Q: The target is adenosylmethionine decarboxylase from a Candidatus Bathyarchaeota archaeon, possibly just one domain: MIGVHLIIDGVLHHRVDKEVGIRILTELPALIGMKILAGPLVVEGLPENPGWTGFVIIDKSHIAIHTFHDGNGVCIDVFSCKTFNEEVVSCYLKKHLPLKKVKSQVLERSEK

The starting antibody Fv, numbered sequentially along each chain, is: VH: QVQLQESGPGLVKPSQTLSLTCSFSGFGSPIKYPMIGWIRQPSGKGLEWLAYIFWNDDKKYNPSLKSRLTISKDTSKNQVSLKITSVTAADTAVYFCARDSFGLFDYWGQGTLVTVSS VL: DIQMTQSTSSLSASVGDRVTITCRASQRVLTFLAWYQQKPGKAVKLLIYYTETLESGVPSRFSGSGSGTDYTLTISSLQQEDFATYFCQQSKSYPLTFGQGTKLEIK

Structure prediction before any mutation:
């Protein structure tokens, strides 16, 4: 097993500012037992694609958040080369994002 | 169901050490990285944040109590302990433990009263 | 440290009233502001976090607003069960700090 990938897709009740994205990307690595190596970096999309993308680099791993202000969509990737408790991560995200609806999927990453 | 229960001595004499325990359950399964905070409320006064502990042993204390606080955990018992040394009447309060999501306290215990009296 | 001030320590109101409770921070706390309800004999309850997001199970008559340093909790039509003490709390930076509380009493 190379890693575990938690994929979360959802719709927000309302838009979320970049400051919240920075907070989440700063806090989530500790929840999965990992140390930040670079970032967080959060940038706004082009004017024709309103929203923002946030990213943080951890040890051979990453966390990404994408918001889509048209329709209030959100996509979240939590990839770790180590196992982590996806329920704790999901509980945290439900508290720190105004999720209206959400679905998630856990993928085992492997060469096989 | 998230549940938290404080326990403490009720009465403590000045200059002694106050020891509190938080027993918790319902934090998901398996629980790997819960975060617990302690908050107190002196009679007729507001709430004061004291400390947190994260399951990886990351800790933070309110600097207003300086080095008098010690927080620790026992993962085998799902318990967190808080100690306050050299207590005075100013430490008389109801003490709460709470589930802590990086400064959001979404589930609180009922609280335990500790009175510091000679 | 960020000081949180609730200038009104007590408010009297009647069932059905619209009530507003205010909170001011000594520094900017942006969206990182929460409101709690405390009743005697009951566990403290989180009502609102991130300034305006309602905690699950909280009635829609509760709302929050504000930005920067000035925040409000509003109850649009006061019910009998809403008589309690309300605290604001900032989570922008440590140490975490609470307002002194505003007690809402029956007029």

What is the site like?

A: It is mostly helical. The target offers hydrophobic surface at Val20, Ala30, Leu31, Val88, Cys91 and Tyr92, among charged or polar residues including Glu19, Arg23, Glu27, Glu87, Lys95 and His96. Every structure and binding effect here is a computational prediction, not a measurement.

Q: What does asparagine in place of heavy-chain Arg99 do?

A: It is expected to reduce affinity relative to the start. This CDR-H3 arginine has no steady target contact, so the contacts do not explain why the mutant lacks a reliable pose.

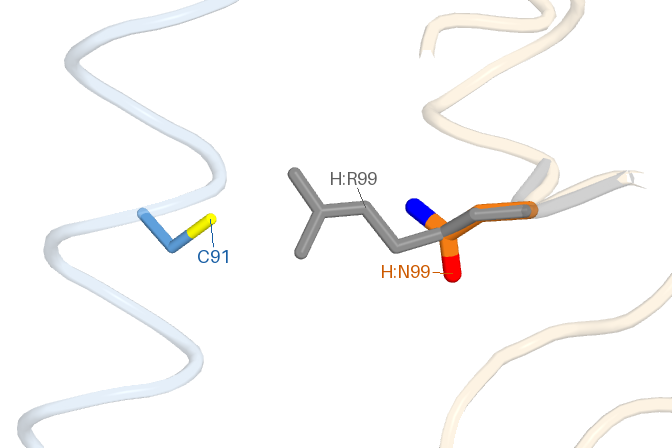
Asparagine (orange) in place of heavy-chain Arg99 (gray), with target Cys91 (blue). These views use one predicted model apiece and draw its polar contacts as dashes; the discussion ignores those that don't recur across predictions.

Q: And tyrosine in place of heavy-chain Phe102?

A: Affinity is expected to fall. The CDR-H3 phenylalanine rests against target Glu27, Leu31 and Tyr92, while the mutant cannot be placed with confidence. The added hydroxyl may be hard to accommodate there.

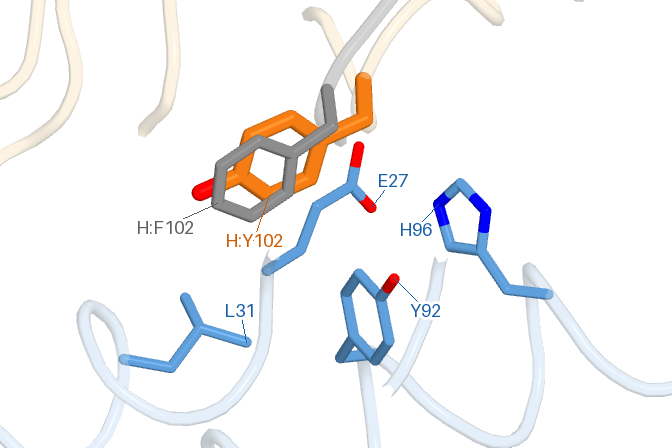
Tyrosine in place of heavy-chain Phe102, with target Glu27, Leu31, Tyr92 and His96.

Q: What about glutamate in place of light-chain Tyr49?

A: This mutation is expected to reduce affinity. The framework tyrosine lies against target Lys95 and hydrogen-bonds to its backbone. Glutamate could complement the lysine's charge, yet no dependable pose emerges, perhaps because it offers too little nonpolar surface.

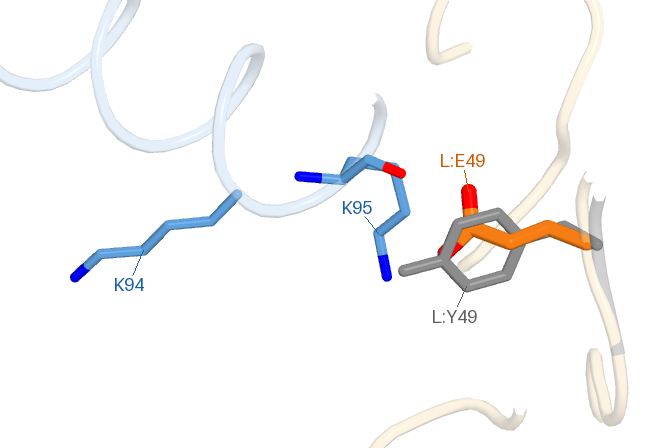
Glutamate in place of light-chain Tyr49, with target Lys94 and Lys95.

Q: How does proline in place of heavy-chain Leu104 fare?

A: Reduced affinity is expected. The leucine contacts target Lys95 and His96, whereas the mutant's placement is uncertain. Proline has less reach and may distort CDR-H3.

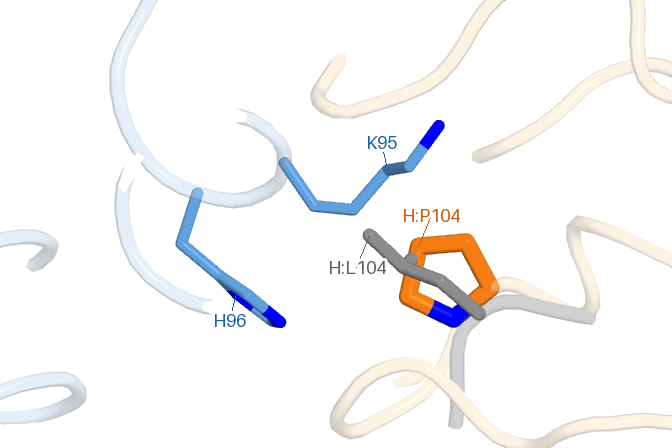
Proline in place of heavy-chain Leu104, with target Lys95 and His96.

Q: And lysine in place of heavy-chain Tyr33?

A: It is expected to reduce affinity. This CDR-H1 tyrosine has no consistent partner in the starting complex, and the mutant has no trustworthy pose, so the contacts give no reason.

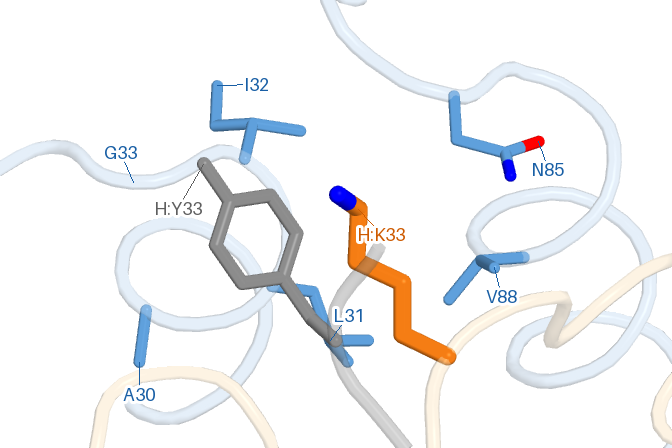
Lysine in place of heavy-chain Tyr33, with target residues including Leu31, Asn85 and Val88.

Q: What about threonine in place of that same Tyr33?

A: That too is expected to reduce affinity, again without a reliable pose. Neither a long charged side chain nor a short polar one stands in for tyrosine, which suggests a role for the ring.

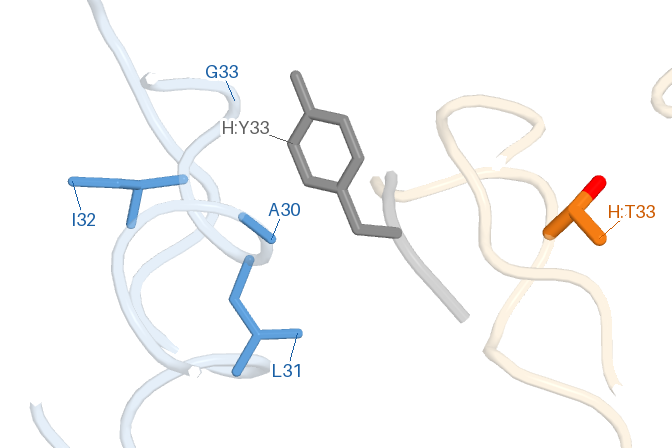
Threonine in place of heavy-chain Tyr33, with target Ala30, Leu31, Ile32 and Gly33.

Q: What happens with serine in place of heavy-chain Gly28?

A: Affinity is expected to drop, so the start remains the current lead. The glycine only grazes target Glu87, and the mutant's position is unresolved. CDR-H1 may need glycine's backbone freedom.

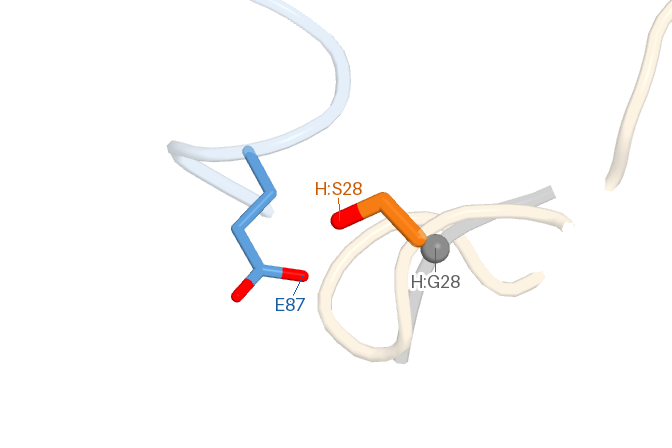
Serine in place of heavy-chain Gly28, with target Glu87.

Q: And leucine in place of heavy-chain Pro30?

A: This is expected to enhance affinity greatly, and the mutant becomes the current lead. In CDR-H1, proline just brushes target Asn85 and Glu87, whereas leucine settles against Glu87, Val88 and Cys91. Heavy-chain Ser29 gains a hydrogen bond to target Glu87, and heavy-chain Tyr33 now touches and hydrogen-bonds to target Asn85, though heavy-chain Phe54 loses contact with target Ala30. Leucine probably covers hydrophobic surface that proline cannot reach, and a freer backbone may help its neighbors engage.

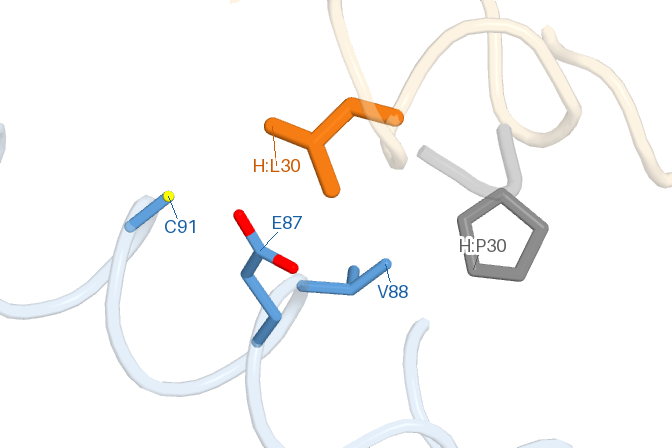
Leucine in place of heavy-chain Pro30, with target Glu87, Val88 and Cys91.

Q: What does serine in place of light-chain Leu30 do?

A: It is expected to enhance affinity and is carried forward. The CDR-L1 leucine leans on target Glu19, while serine hydrogen-bonds to it. A hydroxyl is plausibly a better neighbor for a carboxylate than a hydrocarbon is.

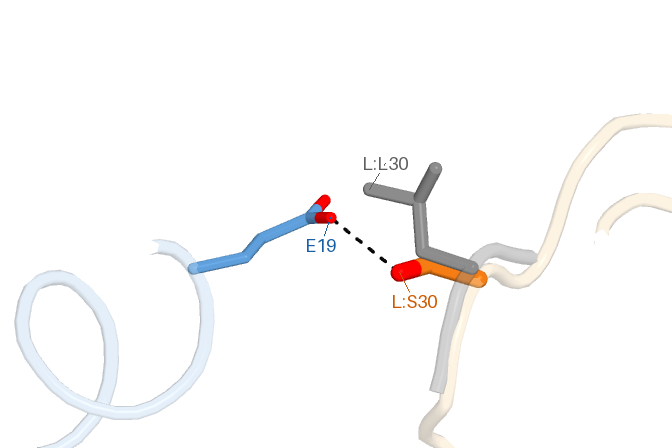
Serine in place of light-chain Leu30, with target Glu19.

Q: How about asparagine in place of heavy-chain Phe102?

A: A large reduction in affinity is expected. Without the ring against target Glu27, Leu31 and Tyr92, no convincing pose appears. Together with the tyrosine mutant, this suggests that the position needs bulk without a polar tip.

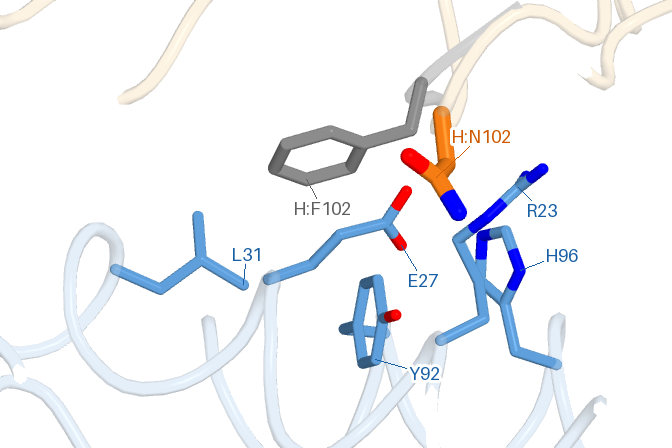
Asparagine in place of heavy-chain Phe102, with target Arg23, Glu27, Leu31, Tyr92 and His96.

Q: And methionine in place of light-chain Tyr49?

A: Enhanced affinity is expected, and the mutation joins the current lead. Methionine gives up the hydrogen bond to the backbone of target Lys95 but still lies against that residue, and light-chain Thr53 gains contact with target Pro98. Given the glutamate result, nonpolar fit seems to matter more here than charge or hydrogen bonding.

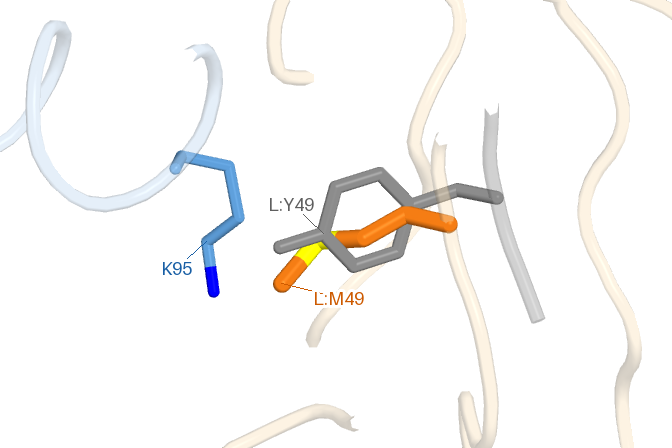
Methionine in place of light-chain Tyr49, with target Lys95.

Q: What about aspartate in place of light-chain Glu55?

A: Predicted affinity is about the same, so glutamate stays. Both acids form a salt bridge from CDR-L2 to target Lys95, which apparently tolerates either length.

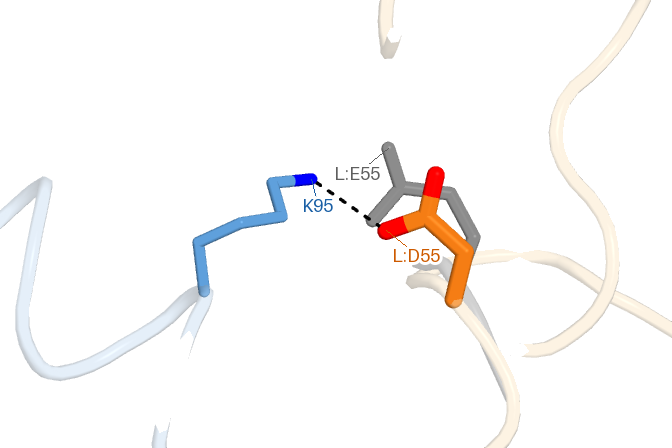
Aspartate in place of light-chain Glu55, with target Lys95.

Q: And aspartate in place of heavy-chain Ser101?

A: It is expected to reduce affinity. The CDR-H3 serine hydrogen-bonds to target His96 through both backbone and side chain. Aspartate touches and hydrogen-bonds to His96 and adds a salt bridge to target Lys95, but the backbone bond disappears. Packing is also lost between heavy-chain Trp55 and target Leu31, heavy-chain Asp106 and target Lys95, and light-chain Glu52 and target His14. Another acid beside an already paired lysine probably cannot repay those losses.

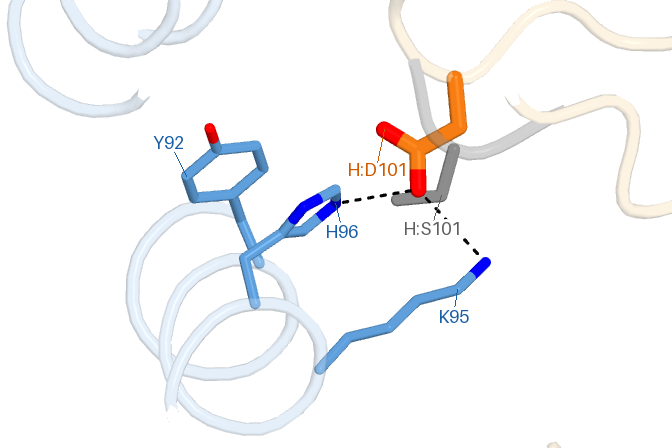
Aspartate in place of heavy-chain Ser101, with target Tyr92, Lys95 and His96.

Q: How does proline in place of heavy-chain Asp106 fare?

A: It is expected to reduce affinity sharply. The aspartate sits against target Lys95 in a salt bridge, and the mutant cannot be positioned reliably. Proline removes the charge and may also bend CDR-H3, and this mutant does not separate the two effects.

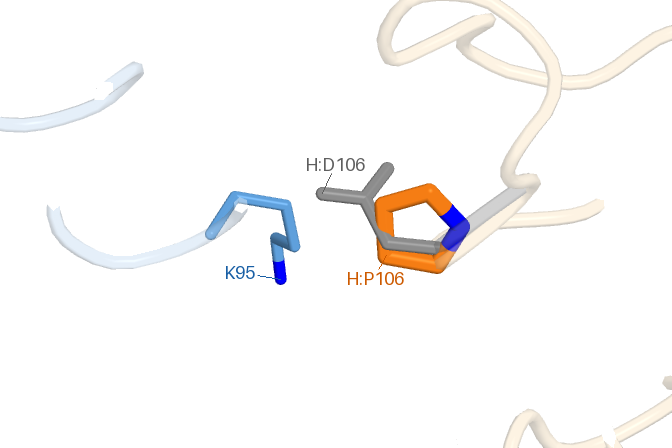
Proline in place of heavy-chain Asp106, with target Lys95.

Q: What does tryptophan in place of heavy-chain Leu104 do?

A: Affinity is expected to be essentially unchanged, so leucine stays. In the current lead it touches target His96, while tryptophan lies against target Arg23 instead. That arginine gains hydrogen bonds with light-chain Ser91 and the backbone of heavy-chain Phe102, but loses its bond to the backbone of light-chain Lys92. Heavy-chain Ser101 loses its backbone bond to target His96, and heavy-chain Arg99 approaches the like charge of target Lys95. Gains and losses appear to cancel.

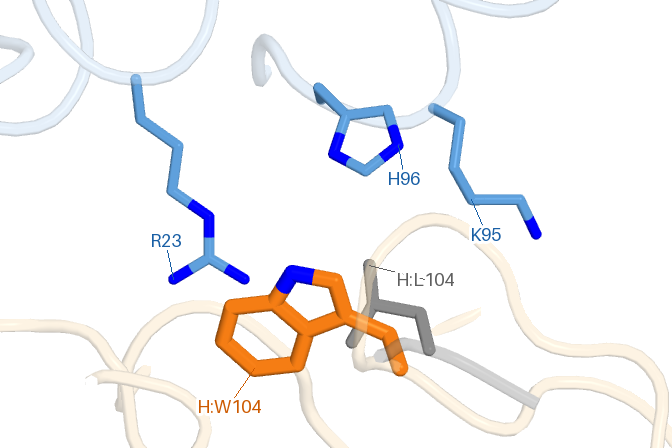
Tryptophan in place of heavy-chain Leu104, with target Arg23, Lys95 and His96.

Q: And tryptophan in place of light-chain Phe32?

A: A steep reduction in affinity is expected. The CDR-L1 phenylalanine fits against target Glu19, Val20 and Arg23, while the mutant yields no dependable pose. The larger ring may not fit.

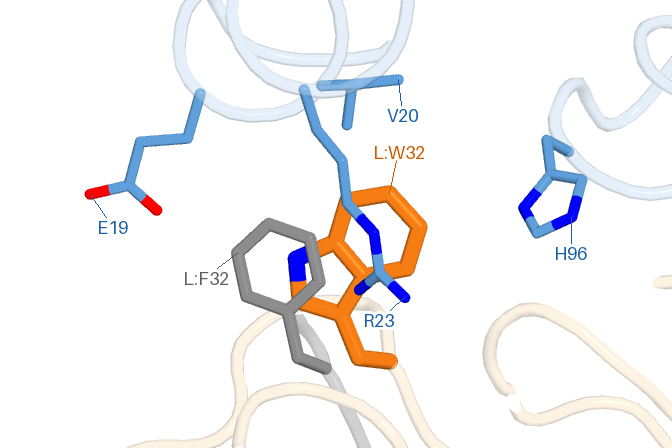
Tryptophan in place of light-chain Phe32, with target Glu19, Val20, Arg23 and His96.

Q: Which design comes out best overall?

A: The one combining leucine in place of heavy-chain Pro30, serine in place of light-chain Leu30 and methionine in place of light-chain Tyr49. Together these are expected to enhance affinity greatly over the start, and the interface is predicted with confidence. Its sequence is: VH: QVQLQESGPGLVKPSQTLSLTCSFSGFGSLIKYPMIGWIRQPSGKGLEWLAYIFWNDDKKYNPSLKSRLTISKDTSKNQVSLKITSVTAADTAVYFCARDSFGLFDYWGQGTLVTVSS VL: DIQMTQSTSSLSASVGDRVTITCRASQRVSTFLAWYQQKPGKAVKLLIMYTETLESGVPSRFSGSGSGTDYTLTISSLQQEDFATYFCQQSKSYPLTFGQGTKLEIK

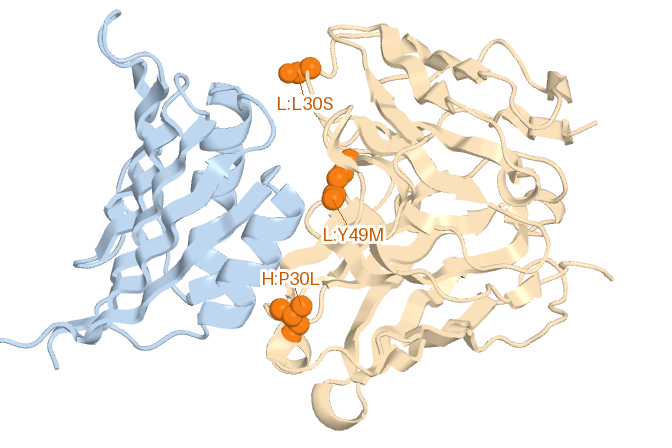
The final complex, with the target pale blue, the binder pale orange and side chains that differ from the start as orange spheres.

Q: What does this target want from a binder?

A: The predictions favor well-fitted nonpolar side chains: heavy-chain Leu30 on target Val88 and Cys91, heavy-chain Phe102 on target Glu27, Leu31 and Tyr92, and light-chain Phe32 on target Glu19, Val20 and Arg23. Around target Lys95 they favor nonpolar contact from light-chain Met49, with salt bridges from heavy-chain Asp106 and either acid at light-chain position 55. Small hydrogen-bonding serines suit light-chain position 30, facing target Glu19, and heavy-chain position 101, facing target His96. Heavy-chain position 104 accepts leucine or tryptophan.

On the heavy chain, the predictions favor keeping Gly28, Tyr33 and Arg99, despite their sparse starting contacts, and avoiding aspartate at 101, polar groups at 102 and proline at 104 or 106. On the light chain, they disfavor a larger ring at 32 and glutamate at 49.